Designing a nanobody against a bacterial YcfA-like protein

Target, the YcfA-like protein: MPKLPRVSSREVIRALERLGFVLIRQTGSHVVLKKVTAEGEIGCVVPVHRELKVGTLNSILKQAKVTIEDFIDNL

Starting nanobody: AVQLQASGGGFVQPGGSLRLSCAASGFTFSTYTMGWFRQAPGKEREFVSAINSFNGSTYYADSVKGRFTISRDNSKNTVYLQMNSLRAEDTATYYCAARRIDSTSEDEYYWYWGQGTQVTVSS

Predicted complex (target, then binder):
Amino acid sequence: MPKLPRVSSREVIRALERLGFVLIRQTGSHVVLKKVTAEGEIGCVVPVHRELKVGTLNSILKQAKVTIEDFIDNL
Amino acid sequence: AVQLQASGGGFVQPGGSLRLSCAASGFTFSTYTMGWFRQAPGKEREFVSAINSFNGSTYYADSVKGRFTISRDNSKNTVYLQMNSLRAEDTATYYCAARRIDSTSEDEYYWYWGQGTQVTVSS
Repeated sequence: MPKLPRVSSREVIRALERLGFVLIRQTGSHVVLKKVTAEGEIGCVVPVHRELKVGTLNSILKQAKVTIEDFIDNL
Repeated sequence: AVQLQASGGGFVQPGGSLRLSCAASGFTFSTYTMGWFRQAPGKEREFVSAINSFNGSTYYADSVKGRFTISRDNSKNTVYLQMNSLRAEDTATYYCAARRIDSTSEDEYYWYWGQGTQVTVSS
């Protein structure tokens, strides 16, 4: 099982943007990113933190339908 | 400093077209995702469209899909919004925005906003 790295919200958002996501809305505590694919629209919500808990990161990647390998490749 | 100047707004009848332009300076244009937001009087600013800097992917709010087209010209440091089939509900101040996706500064996390340009659609 590959281990998820310790990352900030900024690093997560950057990786998602490199994977084609667009930040469409931000509140003071979280951001919403979306991407259009052939199958439809995918979205995720990223809480704004200097370091994300591993469980939170895993949930974000599941929402975004991004594999751990693709995420790491885009850091 | 990031500077964004939107222009091309005006008065137009329903069904008409306008093209907004946004000239950018003070940054490496090609490394920024560019976007458009709008705000009607008494309403919150809402997302309209963006063009992702990494792969050129575009995203449109549902309310403008099929009518608006975002594009960019990196040689002119300019982003455009072609607005066709305009409706009264498109009346708003339109803002150009920029967002950096590289990792060179931790402080460049949010959208940077330019001056707005007024679009008024009225019969």

The target's site spans a largely charged helix (R10, I13, R14, E17, R18), strands bearing V22, L23, I24, Q26, V31, K34, V36 and E41, and nearby loops. All structures and binding outcomes here are computed, and none has been measured.

Numbering is sequential along each chain, not by an antibody scheme. Residues are the nanobody's unless marked as the target's, and the parent is the best design so far.

1. In CDR3, R99 forms a salt bridge with target E17 and touches target L23, while Y110 hydrogen-bonds to target Q26. In what direction, if any, would R99→E with Y110→K move predicted binding? Sharply downward. No reliable pose emerges. Glutamate probably repels target E17, though the lysine may share the blame.

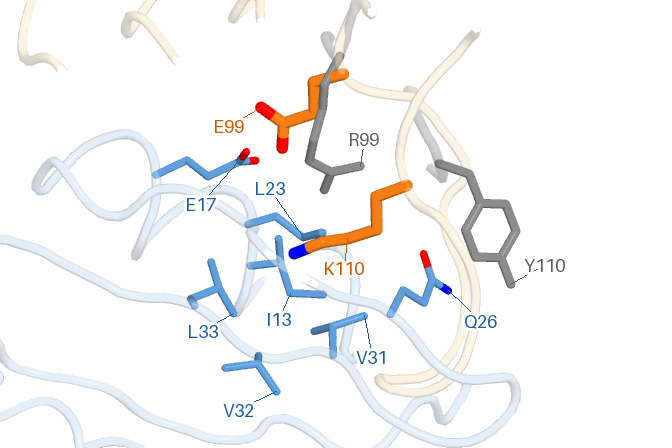
R99→E and Y110→K on the parent's pose near target E17, L23 and Q26, with old side chains gray, new ones orange and target residues blue. Dashes in these pictures mark polar contacts in a single prediction; the text counts only contacts that most of the models share.

2. F54 in CDR2 rests on target R18, and S103 in CDR3 grazes target R14. Do F54→K and S103→T bring stronger predicted binding? No, it weakens. The nanobody's placement becomes uncertain, perhaps because lysine puts a positive charge beside an arginine.

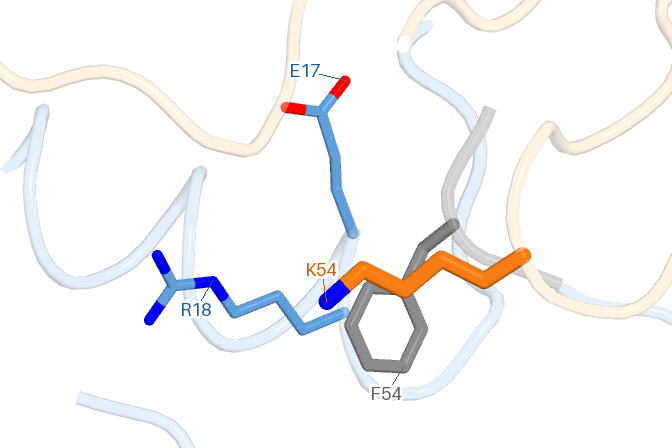
F54→K beside target E17 and R18.

3. Y59 in CDR2 lies across target V22, I24, K34 and V36 and hydrogen-bonds to target E41, while Y110 meets target Q26. Is Y59→N with Y110→L a predicted gain, loss or neutral change? A loss. No dependable complex is modelled. Asparagine is plausibly too short to cover the strands, but its effect is not isolated.

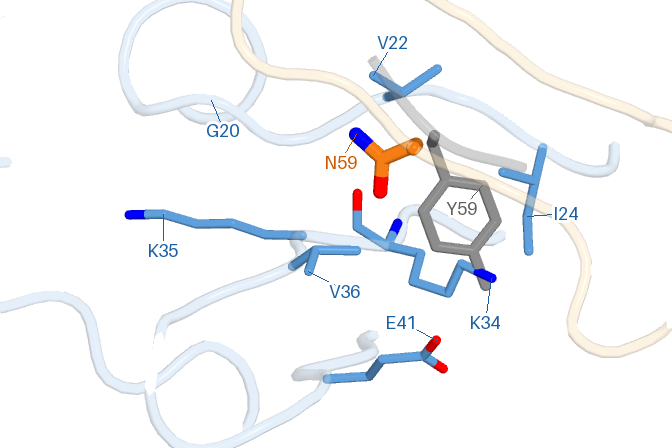
Y59→N facing target V22, I24, K34, V36 and E41.

4. In CDR3, D102 brushes target R14 and W111 leans on target L23. Is D102→Q with W111→V a predicted upgrade? No, a downgrade. The pose is unresolved. Losing either a negative charge near arginine or a broad ring against leucine could be responsible.

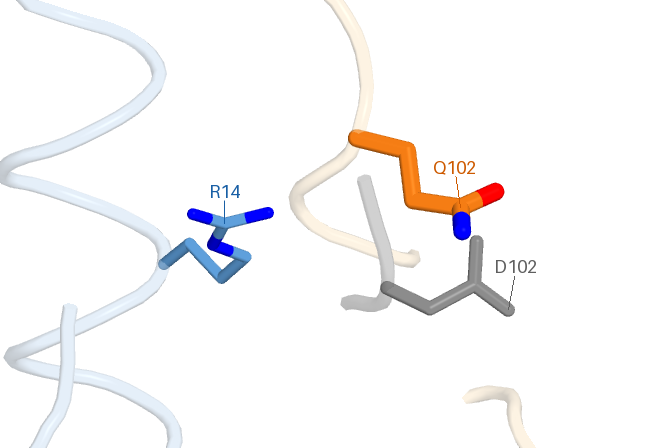
D102→Q on the parent's pose near target R14.

5. In CDR3, I101 touches target E17, and Y109 touches target R10 and I13. Which way does predicted binding move with I101→N and Y109→Q? It stays about flat. N101 makes a backbone hydrogen bond with target R14, while Q109 has no lasting contact. New packing, by F54 on target R14 and by Y110 on target L23 and V31, may compensate.

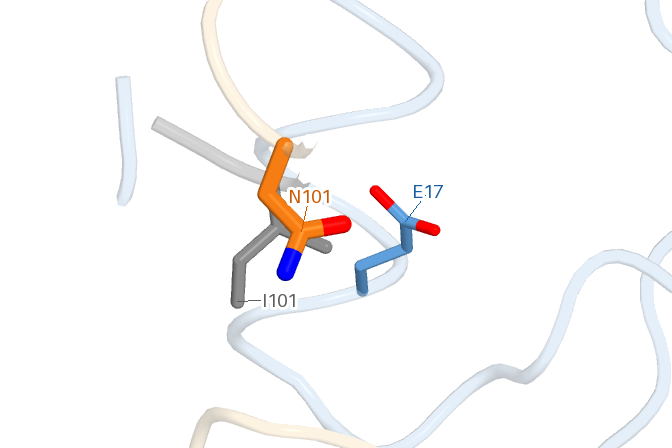
I101→N beside target E17.

6. N52 in CDR2 hydrogen-bonds to the backbone of target E17 and F21, and F54 meets target R18. Does N52→T with F54→D lose or gain predicted affinity? It loses affinity. No clear docking position is found. Threonine may not reach the backbone as the amide does, and aspartate, despite its complementary charge, lacks the ring's packing surface.

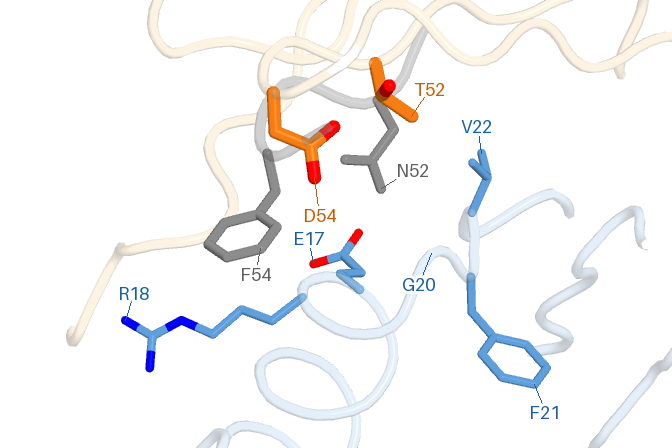
N52→T and F54→D near target E17, R18 and F21.

7. S103 only skims target R14. Where, if anywhere, would S103→T alone move predicted binding? It stays put. T103 holds no steady contact. This points to F54→K as the harmful replacement in design 2.

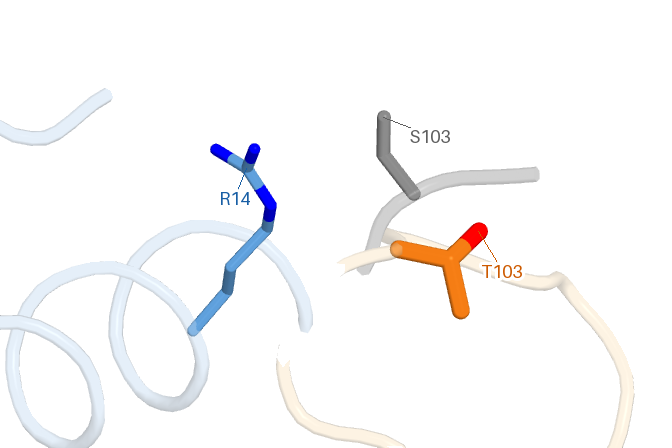
S103→T near target R14.

8. Y109 sits against target R10 and I13, and Y110 bonds to target Q26. Do Y109→W and Y110→V strengthen predicted binding? No, it roughly matches the parent's. W109 also reaches target V31 and V48, while V110 nearly lets go of target Q26. Extra hydrophobic packing may offset the lost hydrogen bond.

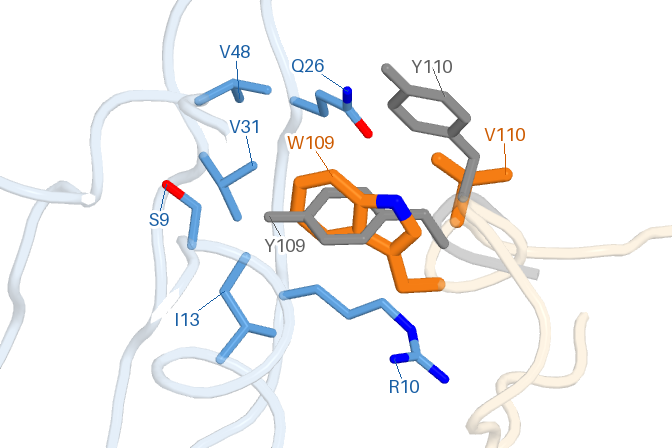
Y109→W and Y110→V among target R10, I13, Q26, V31 and V48.

9. R99 pairs with target E17 and lies against target L23. Does R99→Y count as a gain, a loss or neutral for predicted binding? A gain, and this design becomes the parent. Y99 keeps the leucine contact without the salt bridge. T33 in CDR1 now hydrogen-bonds to target E17, S57 meets target G20, and Y109 bonds to the backbone of target R10, though Y110 stops packing against target Q26. A ring may suit the leucine while letting neighboring loops settle closer.

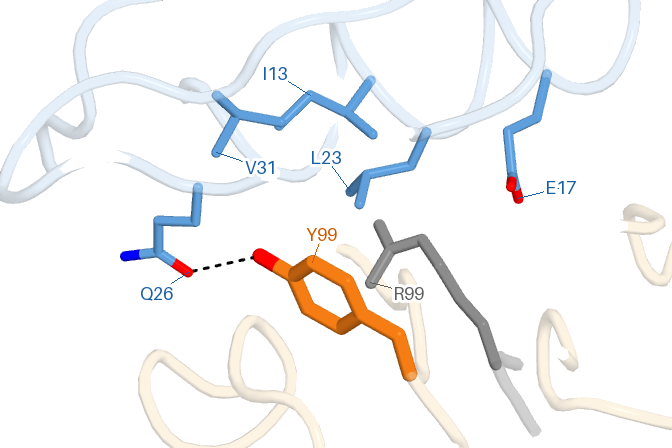
R99→Y near target E17 and L23.

10. In CDR3, S105 and Y109 both make backbone hydrogen bonds with target R10, and Y109 also covers target S9, I13 and V48. Is S105→D with Y109→L a predicted upgrade? No, a sideways move. D105 loses touch, while L109 keeps target I13 and V48 and gains a backbone hydrogen bond with target Q26. The trade appears even.

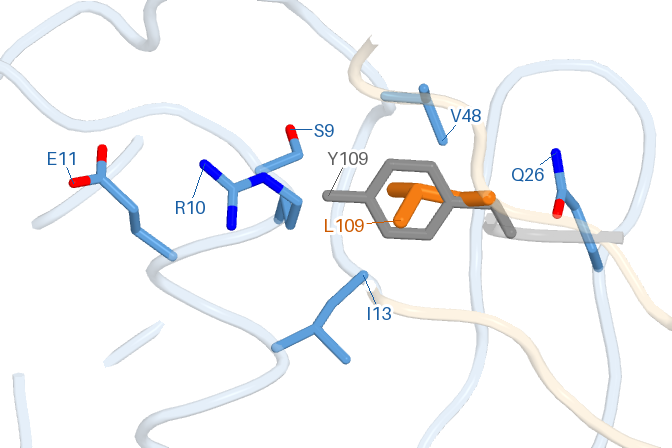
Y109→L among target R10, I13, Q26 and V48.

11. F54 now lies on target R14, E17 and R18, and T104 in CDR3 grazes target R10. Which direction does predicted binding take with F54→K and T104→Y? Steeply downward. The nanobody cannot be placed reliably. Lysine again seems ill suited to the arginines, and the bulky tyrosine may add to the cost.

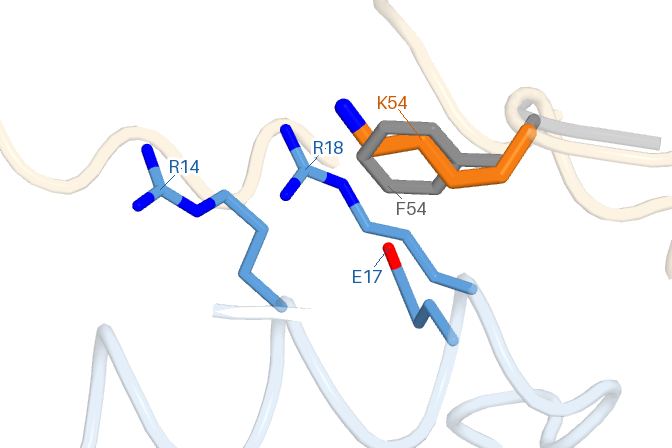
F54→K beside target R14, E17 and R18.

12. N55 in CDR2 brushes target E17, R18 and G20, while Y59 spans the target's strands. Does N55→Y with Y59→L gain or lose predicted affinity? It loses affinity. Y55 scarcely reaches target R18. L59 keeps target V22, I24 and K34 but gives up target V36 and E41, and Y109 slips off target I13. Leucine's shorter reach and missing hydroxyl are a plausible cause.

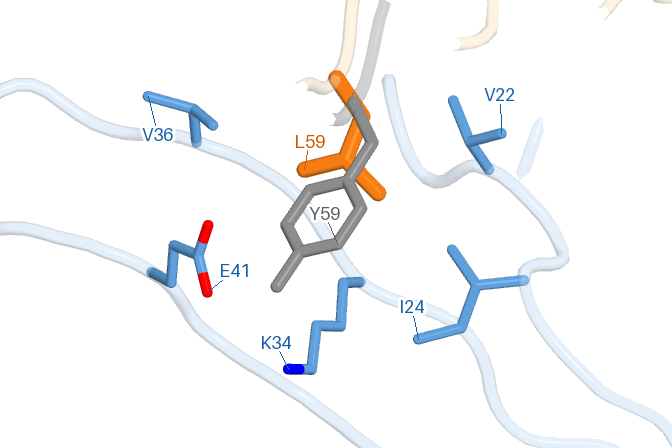
Y59→L facing target V22, I24, K34, V36 and E41.

13. In CDR2, I51 lightly touches target V22, as N55 does target E17, R18 and G20. In what direction, if any, would I51→M with N55→G move predicted binding? Upward, and both are carried forward. Neither new residue holds a steady contact. Y99 gains a hydrogen bond to the backbone of target L23 and W111 one to target Q26, while T33 loses its bond to target E17 and Y109 leaves target R10. The effect looks indirect, perhaps through loop shape, and cannot be assigned to either replacement.

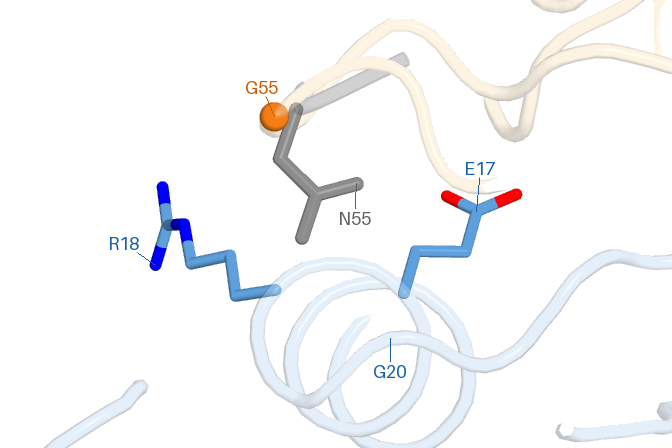
N55→G near target E17, R18 and G20.

14. F54 rests on target E17 and R18, and Y59 covers the strands and bonds to target E41. Do F54→H and Y59→D bring stronger predicted binding? No, it weakens greatly. No trustworthy pose remains. Aspartate probably sacrifices packing and repels target E41, while histidine offers a smaller, more polar ring.

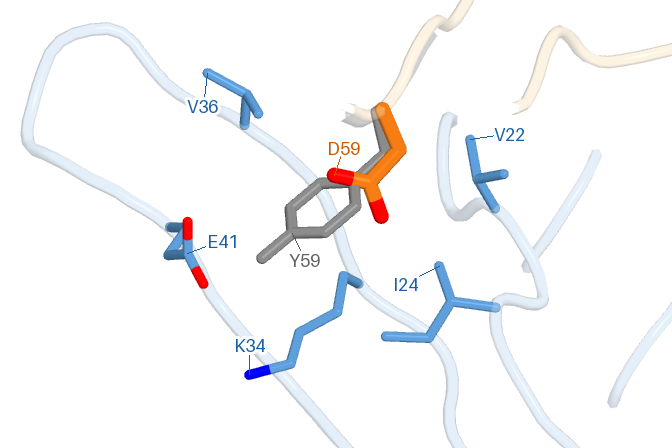
Y59→D on the parent's pose near target V22, I24, K34 and E41.

15. F54 contacts target E17 and R18, and Y109 contacts target I13 and V31. Is F54→I with Y109→W a predicted gain, loss or neutral change? A loss. I54 keeps both partners, W109 spreads over target S9, R10, I13 and V48, and other contacts appear. However, the hydrogen bonds from Y99 to target L23 and from W111 to target Q26 vanish. Those bonds, or the ring at 54, may matter more than the added packing.

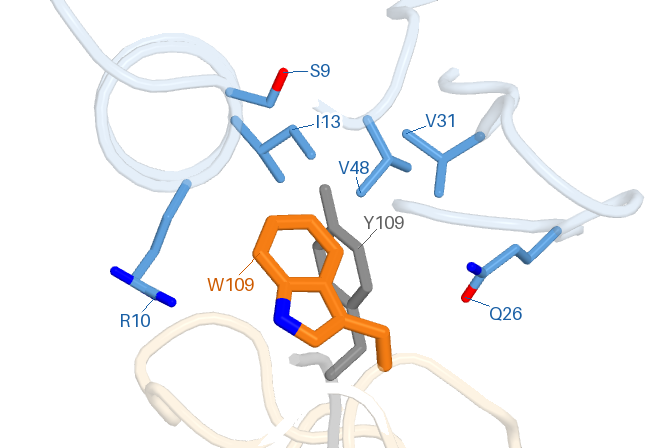
Y109→W among target S9, R10, I13, V31 and V48.

16. S57 in CDR2 sits against target G20. Is S57→N an upgrade in predicted binding? No, it is about level. N57 keeps that contact, suggesting room for either small polar residue, although Y109 loses target I13.

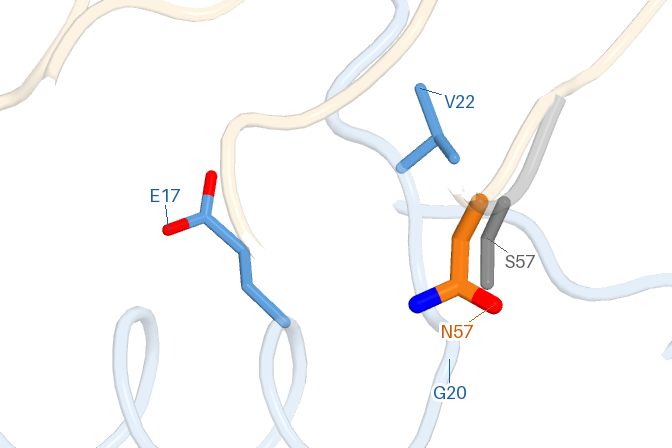
S57→N beside target G20.

17. S105 now has no steady partner, and Y109 touches target I13 and V31. Which way does predicted binding move with S105→D and Y109→M? Upward, making this the parent. D105 stays clear of the target, M109 settles against target L23, Q26 and V31, and T33 regains its bond to target E17. Flexible methionine plausibly fits this mostly hydrophobic patch, though it is never tested alone.

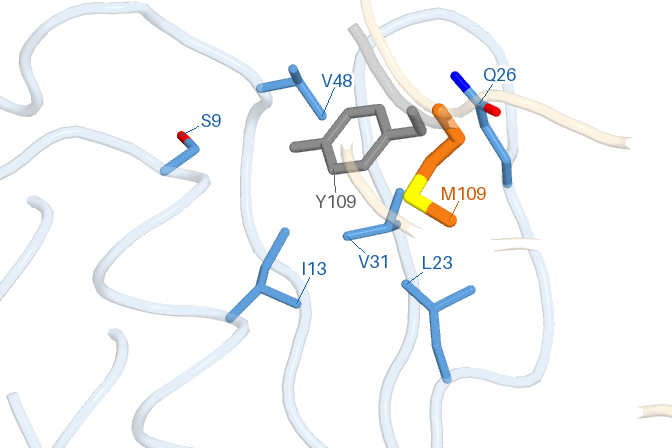
Y109→M among target I13, L23, Q26 and V31.

18. N52 bonds to the backbone of target E17 and F21, and F54 covers target R14, E17 and R18. Does N52→Q with F54→Y lose or gain predicted affinity? It loses a great deal. Q52 keeps the backbone bonds, but the pose shifts and Y54 has no stable contact. Despite new contacts with the helix, S57 leaves target G20, I101 leaves target R10 and M109 leaves target L23. This corner may be too snug for longer side chains.

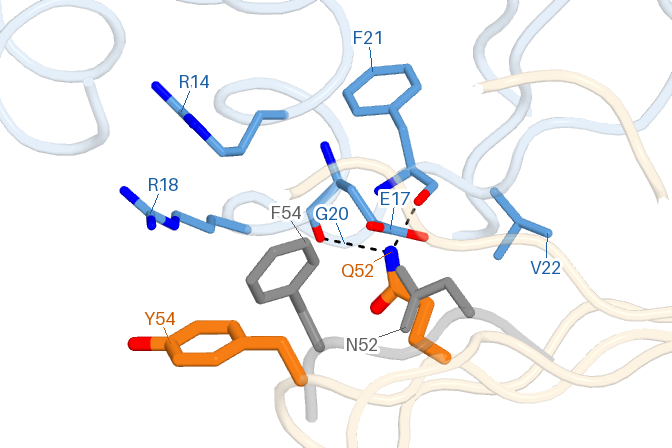
N52→Q and F54→Y near target R14, E17, R18 and F21.

19. S103 now rests on target R10. Where, if anywhere, would S103→Q move predicted binding? Essentially nowhere. Q103 keeps that contact and hydrogen-bonds to target S8, and D107 forms a salt bridge with target R50. Such polar contacts may only repay the cost of displacing water.

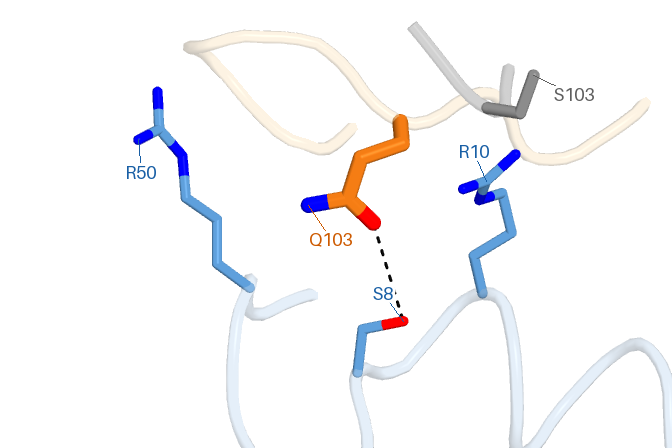
S103→Q near target S8, R10 and R50.

The best overall is design 17, which carries I51→M, N55→G, R99→Y, S105→D and Y109→M and is predicted to bind far better than the start.

Its sequence: AVQLQASGGGFVQPGGSLRLSCAASGFTFSTYTMGWFRQAPGKEREFVSAMNSFGGSTYYADSVKGRFTISRDNSKNTVYLQMNSLRAEDTATYYCAAYRIDSTDEDEMYWYWGQGTQVTVSS

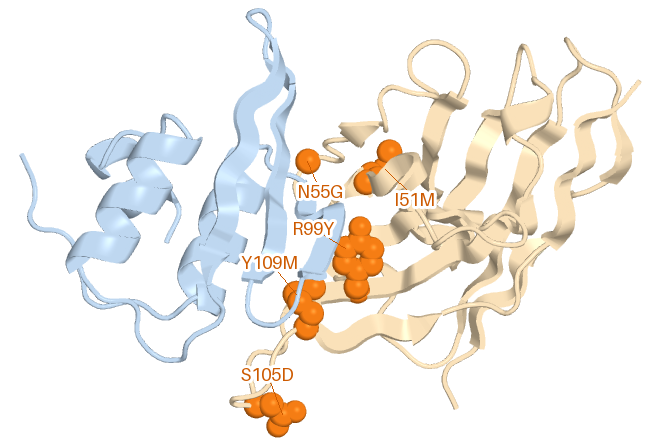
The final complex, with the target pale blue, the nanobody pale orange and side chains that differ from the start as orange spheres.

What does this target want from a binder? In CDR2, the predictions favor a short amide at 52 for the backbone of target E17 and F21, phenylalanine at 54 against the helix's arginines, and tyrosine at 59 reaching across the strands to target E41. Every design that changes one of these fares worse, though always with a second replacement present. Framework residues add support, with F47 on target I24 and K65 pairing with target E41.

In CDR3, they favor uncharged packing and hydrogen bonds around target L23, Q26 and V31, supplied by Y99, M109 and W111. Positions 57, 103, 105 and 109 tolerate some variety, and extra contacts alone do not ensure improvement. The predictions argue against acids facing target E17 or E41 from positions 99 and 59, lysine at 54, a smaller side chain at 59, and even modest enlargement of 52 and 54 together.